# Side-chain substitutions in a minibinder against a bacterial dUTPase

The target was deoxyuridine 5'-triphosphate nucleotidohydrolase (dUTPase) from Pseudomonadota.

Target sequence: MKLDLKILDARMRDYLPKYATTGSAGLDLRACLDAPVTLKPGDTALVPTGLAIHLADPGYAALILPRSGLGHKHGIVLGNLVGLIDSDYQGELMISTWNRGQTEFVLNPFERLAQLVIVPVVQATFNIVGDFAQSDRGAGGFGSTGRH

Starting minibinder sequence: GLRPEEVDALSLDELLAEVRRLLEEEERLGISGPFSFFTQLRNLLRFFGAGASADSTQEEVAAAAERYFADNESMGKSFLQQFLARRDRRRAQ

Computed backbone of the complex, before any changes:
Amino acid sequence: MKLDLKILDARMRDYLPKYATTGSAGLDLRACLDAPVTLKPGDTALVPTGLAIHLADPGYAALILPRSGLGHKHGIVLGNLVGLIDSDYQGELMISTWNRGQTEFVLNPFERLAQLVIVPVVQATFNIVGDFAQSDRGAGGFGSTGRH
Amino acid sequence: GLRPEEVDALSLDELLAEVRRLLEEEERLGISGPFSFFTQLRNLLRFFGAGASADSTQEEVAAAAERYFADNESMGKSFLQQFLARRDRRRAQ
């Protein structure tokens, strides 16, 4: 899909998000900082990306997710766990960065910090019911006798 | 005024007072647009689900910021520090 991107900090022209491979699900998001930020264990910092997107189509949303390497090895995750970006949001993408680890982490300007994933979504309307129709997997789930 | 490197030393009350001062200054001077403190603060509060919408007034944004930063002081300081640093950079050009 074509995604509108606004560059809020001119330095980001050299650091635009890209997919690493044709099979990559996420675009790298980088820290748009003036100087290194030190995160002590337990610290949360607001890290700007210097970028904004506009999905415009309500059939899509974007997710900001941690990078698995930073999360696993260094305990660097998101303070809001997952950033959910609505299709009509046009403000700067922000990364709430949480050091859940036990050692200091230094975040340098323009380093990869998180990733952005575009997902199809649907808006639901409700059909209010009294009961659900029974199915083979109803309340029994895996491990049931299959007689329901 | 307040320098970006001075933000970490603020008390919560001082942080909230600076937020109000910046909002009032922009209103008095007629400052608006994507780089205004009001617009960036409203976007932050929307982004983190902290009680602001695209149509929030200055008074609504100020009140929401007070509630949110009271429980998220380090976030408030990070935001203010970054706003001031970005503004200083723009003014130096």

All structures and binding outcomes here were computed, with no affinity measurement behind them.

## 1. F47W

The first candidate replaced F47, in binder helix 3, with the larger aromatic tryptophan. The starting design could not be placed reliably on the target, so the partners of F47 were unknown.

The substitution was predicted to weaken binding, and the starting design remained the incumbent, the best design so far. The candidate's placement was also uncertain, so no contact explained the result.

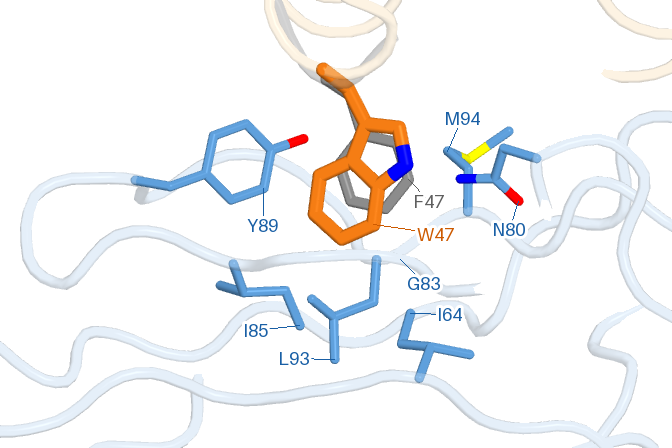
Binder substitution F47W, with the old side chain in gray, the new one in orange and target residues, including I64, I85, Y89 and M94, in blue. Here and below, any dashes link polar atoms that lie close in one sampled model; the text counts only contacts that most of the models share.

## 2. F47I

The same binder phenylalanine, its contacts undefined, was exchanged for isoleucine, a branched aliphatic residue.

This candidate was less likely to bind, by the model, and was set aside. It yielded no dependable contacts. Neither a larger nor a smaller hydrophobic side chain had helped, which suggested that size alone was not the issue at position 47.

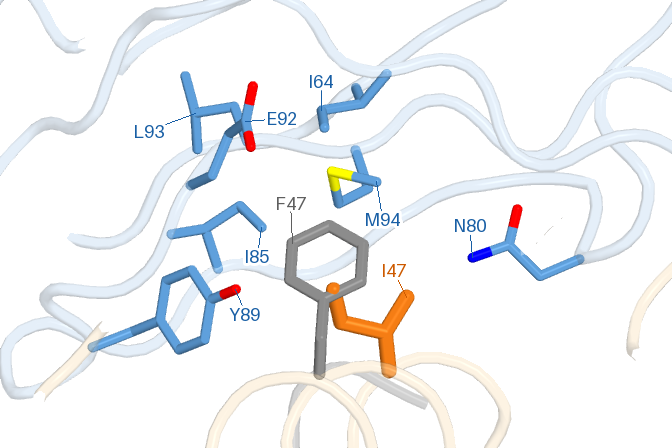
Binder substitution F47I, shown with target residues including I64, I85, Y89, L93 and M94.

## 3. N43I + S78R

Binder N43, in helix 3, became the nonpolar isoleucine, while S78, in helix 5, became the long, positively charged arginine. Neither original residue had an assignable partner.

The pair was predicted to bind worse than the incumbent and was dropped. The complex remained ill defined, and the decline could not be attributed to either substitution alone.

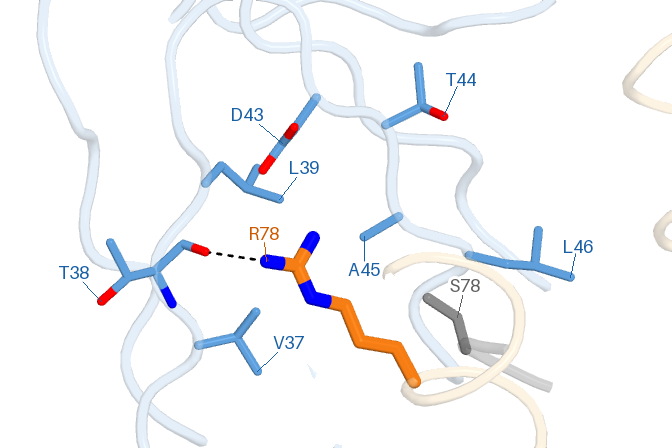
Binder substitution S78R, with target residues including D43, T44, A45 and L46.

## 4. M75F

In binder helix 5, the flexible M75 gave way to a rigid aromatic ring. What the methionine touched in the incumbent was unknown.

Predicted binding was essentially unchanged, and methionine was retained. With the placement still uncertain, the result suggested only that this background had little preference between the two hydrophobic residues.

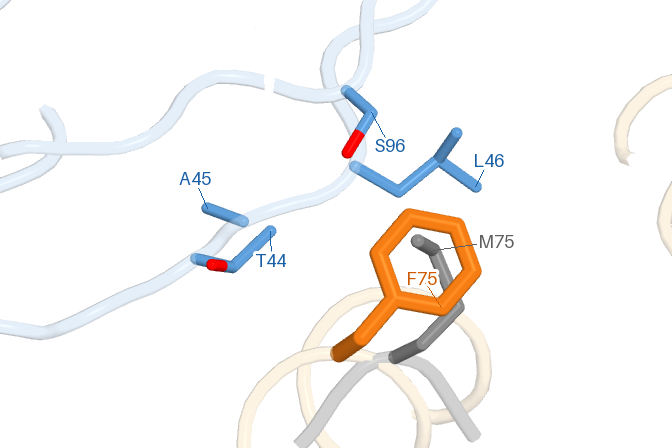
Binder substitution M75F, with target T44, A45, L46 and S96.

## 5. S74D

This substitution put a negative charge at binder S74, a small polar residue of helix 5 with no established contacts.

Aspartate was predicted to weaken binding, so the incumbent stood. A carboxylate is costly to remove from water unless it finds a partner, but no trustworthy geometry emerged to show whether that mattered here.

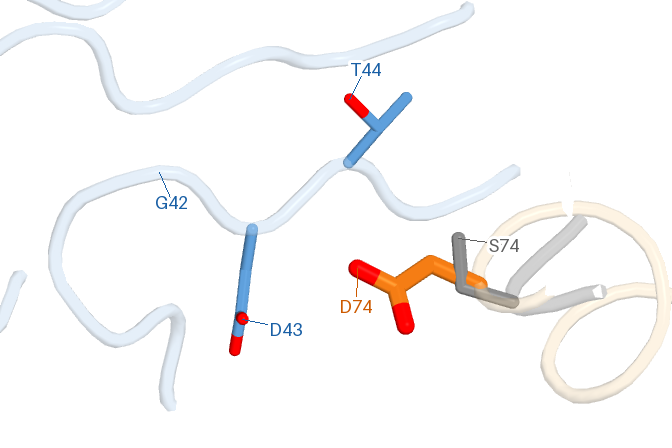
Binder substitution S74D, with target G42, D43 and T44.

## 6. N43S

Binder N43, whose partners were still unresolved, was changed on its own to serine, shortening the side chain while keeping it polar.

By the model, the candidate was less likely to bind, and it was discarded. It offered no reliable interface to interpret, although the result implied that polarity alone could not stand in for asparagine.

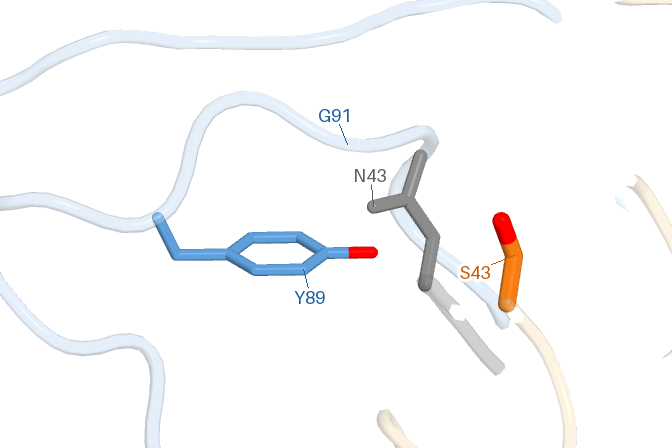
Binder substitution N43S, with target Y89 and G91.

## 7. Q82I

Isoleucine replaced the polar Q82 in binder helix 5. As elsewhere in the starting design, the old residue's contacts could not be assigned.

The candidate was predicted to bind better and became the incumbent. It also took up a well-defined position on the target, with I82 resting against target L46 and P48. These two strand residues offered a nonpolar surface, which probably suited a hydrocarbon side chain better than an amide in need of hydrogen bonds.

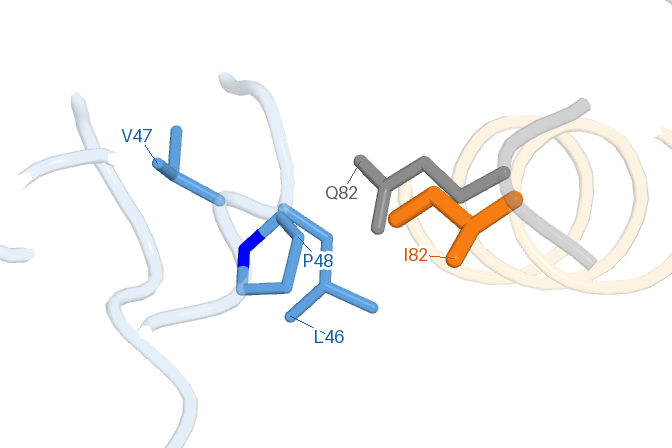
Binder substitution Q82I, with target L46, V47 and P48.

## 8. I82V

Binder I82, which spanned target L46 and P48, was trimmed by one carbon to the similarly branched valine.

The trimming was predicted to weaken binding, and isoleucine stayed. V82 still met target P48 but no longer reached L46. Elsewhere, binder S78 gained a contact with target A45, while binder F48 lost its contact with target M94. Valine was probably too short to cover the whole nonpolar patch.

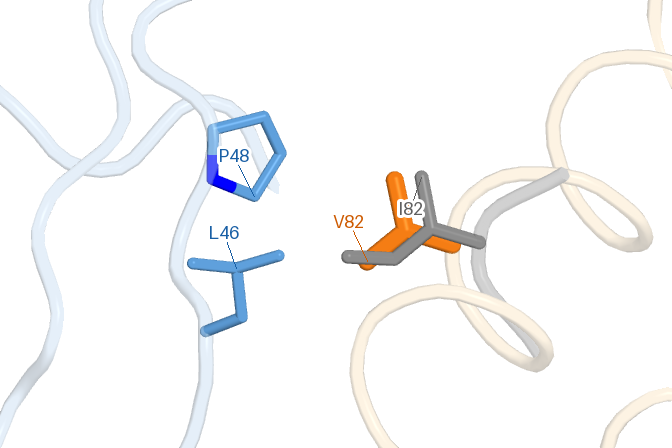
Binder substitution I82V, with target L46 and P48.

## 9. I82H

Histidine was tried at the same binder position, putting a flat, polar ring where isoleucine had lain against target L46 and P48.

This made the design less likely to bind, by the model, and I82 was again kept. The candidate had no dependable placement. Like glutamine, histidine may have been too polar for this surface.

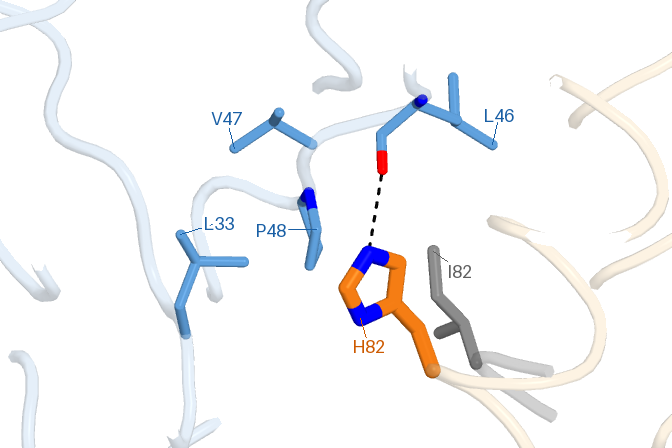
Binder substitution I82H, with target L33, L46, V47 and P48.

## 10. R86V

Binder R86, one turn along helix 5 from I82, formed a salt bridge with target E92. It was replaced by the short, uncharged valine.

The candidate was predicted to bind far worse and was rejected. Its position on the target could no longer be defined. Valine could not pair with a carboxylate, so loss of the salt bridge was the likely cause.

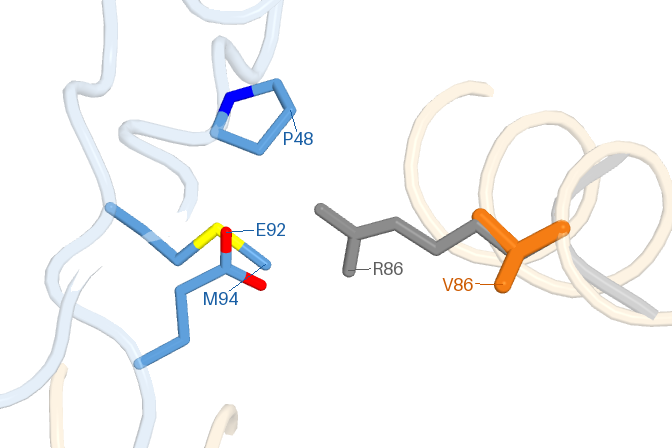
Binder substitution R86V, laid onto the incumbent's pose, with target P48, E92 and M94.

## 11. R46K + R86H

Two binder arginines changed together. R46, in helix 3, had lain against target D88 and Y89 and formed a salt bridge with D88; it became lysine. R86, the partner of target E92, became histidine.

Together they were predicted to weaken binding greatly, leaving the incumbent in place. No new contacts could be trusted. Lysine kept its positive charge, whereas histidine, shorter than arginine and mostly neutral, probably served E92 poorly. That reading agreed with R86V, although a contribution from R46K could not be excluded.

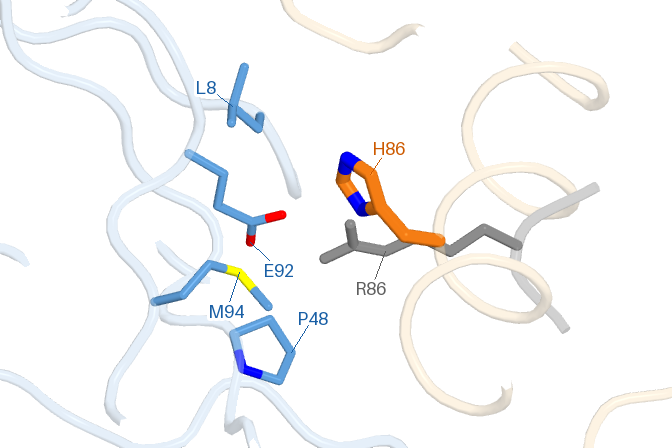
Binder substitution R86H, with target L8, P48, E92 and M94.

## 12. L44F + R86E

Binder L44, a helix 3 residue in contact with target L46, was enlarged to phenylalanine. At the same time, glutamate reversed the charge of binder R86, which had paired with target E92.

By the model, this candidate was far less likely to bind, and neither substitution was kept. Its binding geometry was unresolved. Repulsion between binder E86 and target E92 was a plausible cause, but any crowding by F44 could not be separated from it.

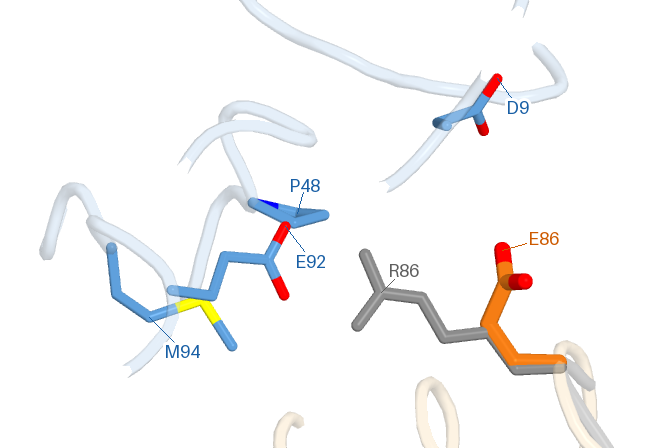
Binder substitution R86E, superimposed on the incumbent's pose, with target D9, P48, E92 and M94.

## 13. N43W + I82L

Binder N43, which sat against target G91, became the bulky tryptophan. Binder I82, on target L46 and P48, became its isomer leucine.

The combination was predicted to bind worse and was not carried forward. It could not be positioned with confidence. Tryptophan may have been too large for the close approach to the target loop at G91, or leucine's different branching may have fitted the nonpolar patch less well. Neither substitution was tested alone.

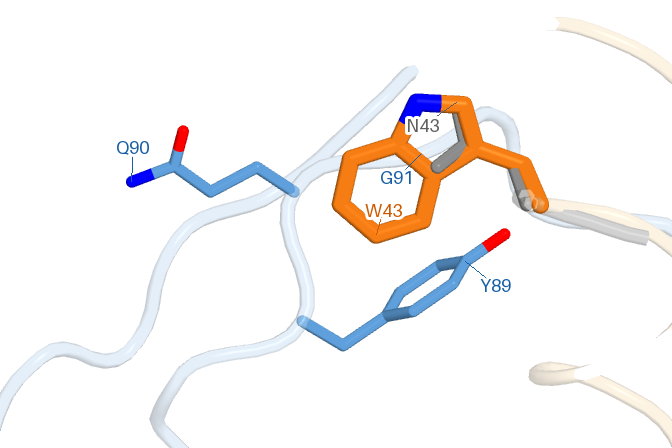
Binder substitution N43W, with target Y89, Q90 and G91.

## 14. R86L

Leucine, longer than valine and better suited to a helix, replaced binder R86, the salt-bridge partner of target E92.

The substitution was predicted to weaken binding sharply, and arginine was retained. The complex was again poorly defined. Because two different aliphatic residues had each been very costly on their own, the position probably depended on arginine's charge and reach.

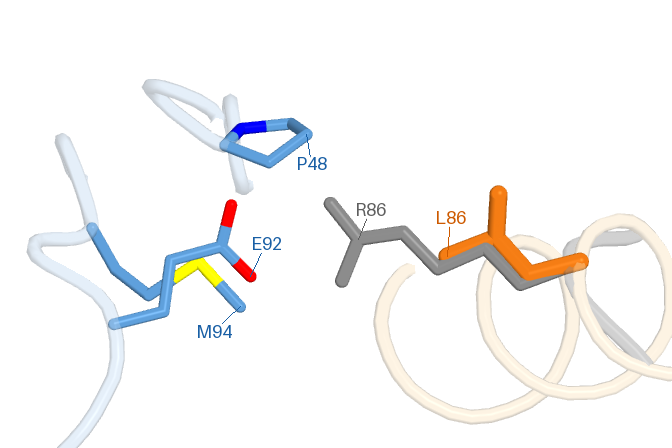
Binder substitution R86L, overlaid on the incumbent's pose, with target P48, E92 and M94.

## 15. F47Q

In the incumbent, binder F47 nestled among target I64, I85, Y89, L93 and M94, a largely hydrophobic group. The ring was replaced by the polar side chain of glutamine.

This candidate was predicted to bind far better and became the incumbent, now carrying F47Q + Q82I. Q47 gave up target I64 and L93, stayed against I85, Y89 and M94, and formed a hydrogen bond to the backbone of M94. Binder L44 also gained a contact with target M94.

Glutamine probably satisfied a backbone group of the target strand that phenylalanine could only cover, while still filling part of the site. This fitted the earlier candidates, although they were made in a different background: isoleucine offered no side-chain hydrogen bond, and tryptophan held its donor in a bulky, rigid ring.

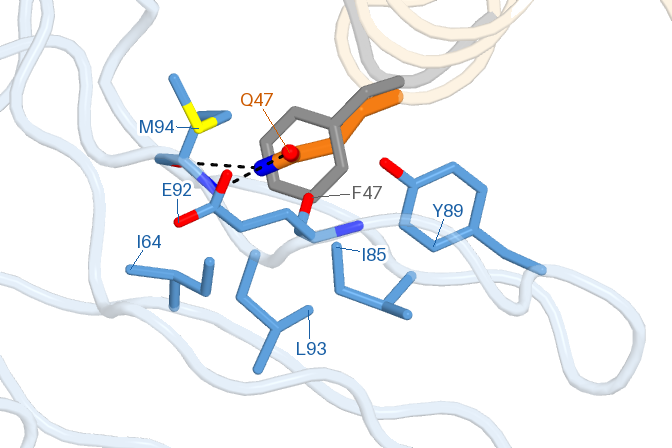
Binder substitution F47Q, with target I64, I85, Y89, E92, L93 and M94.

## 16. R46Q + S78Q

Glutamine was placed at two binder positions. R46 had formed a salt bridge with target D88 and touched Y89, while S78 had lain against target L46 and hydrogen-bonded to its backbone.

The pair was predicted to strengthen binding, and both substitutions were kept. Binder Q46 retained the contact with target Y89 but lost the salt bridge. Binder Q78 hydrogen-bonded to the backbone of target T44 and L46 and rested against A45 and L46. Elsewhere, binder S74 lost its hydrogen bond to the target T44 backbone, and binder M75 and F79 parted from target S96 and L46, respectively.

The longer amide at position 78 may have engaged the target strand well enough to outweigh these losses, but no candidate isolated either substitution.

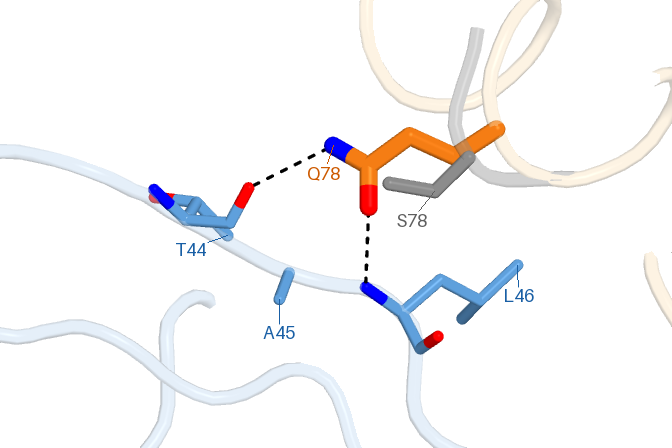
Binder substitution S78Q, with target T44, A45 and L46.

## The resulting design

The best design overall was candidate 16, which differed from the start by R46Q + F47Q + S78Q + Q82I. It was predicted to bind far better than the starting design, through a confidently modelled interface formed by binder helices 3 and 5.

Final minibinder sequence: GLRPEEVDALSLDELLAEVRRLLEEEERLGISGPFSFFTQLRNLLQQFGAGASADSTQEEVAAAAERYFADNESMGKQFLQIFLARRDRRRAQ

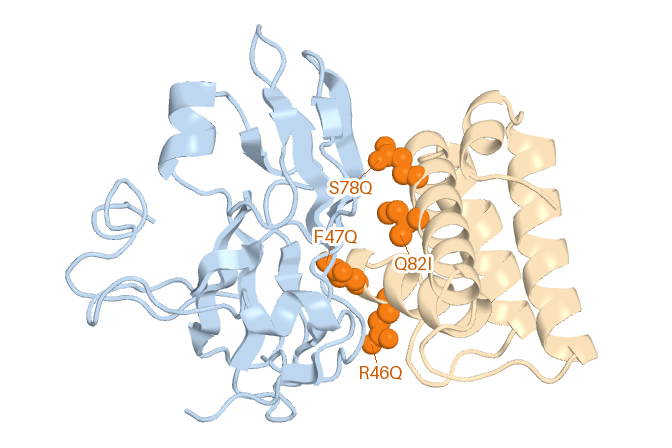
The whole final complex, with the target in pale blue, the binder in pale orange and the side chains that differ from the start as orange spheres.

## What the predictions favored against this target

The predictions favored nonpolar cover for target L46 and P48. Isoleucine at binder position 82 reached both, and binder L44, F48 and M75 also gathered around target L46, with F48 extending to target N80, M94 and S96.

They also favored amides able to hydrogen-bond to the backbone of the target's strands. The clearest case was binder Q47, which bonded to target M94 despite its hydrophobic surroundings. Binder Q78 played a similar part at target T44 and L46, though its predicted benefit was seen only together with binder Q46, which lay against target Y89.

The salt bridges appeared unequal in value. Arginine at binder position 86, opposite target E92, was strongly preferred, whereas the bridge to target D88 was given up in the best design. Binder R89 paired with target D34 but was never varied. Binder N43, against target Y89 and G91, was best left as asparagine among the candidates tried.

The choices to avoid in the binder, by the model, were aliphatic residues at position 86 and probably any other loss of its positive charge, shorter or polar residues at 82, hydrophobic residues in place of glutamine at 47 and, at least in the starting background, serine at 43 or aspartate at 74.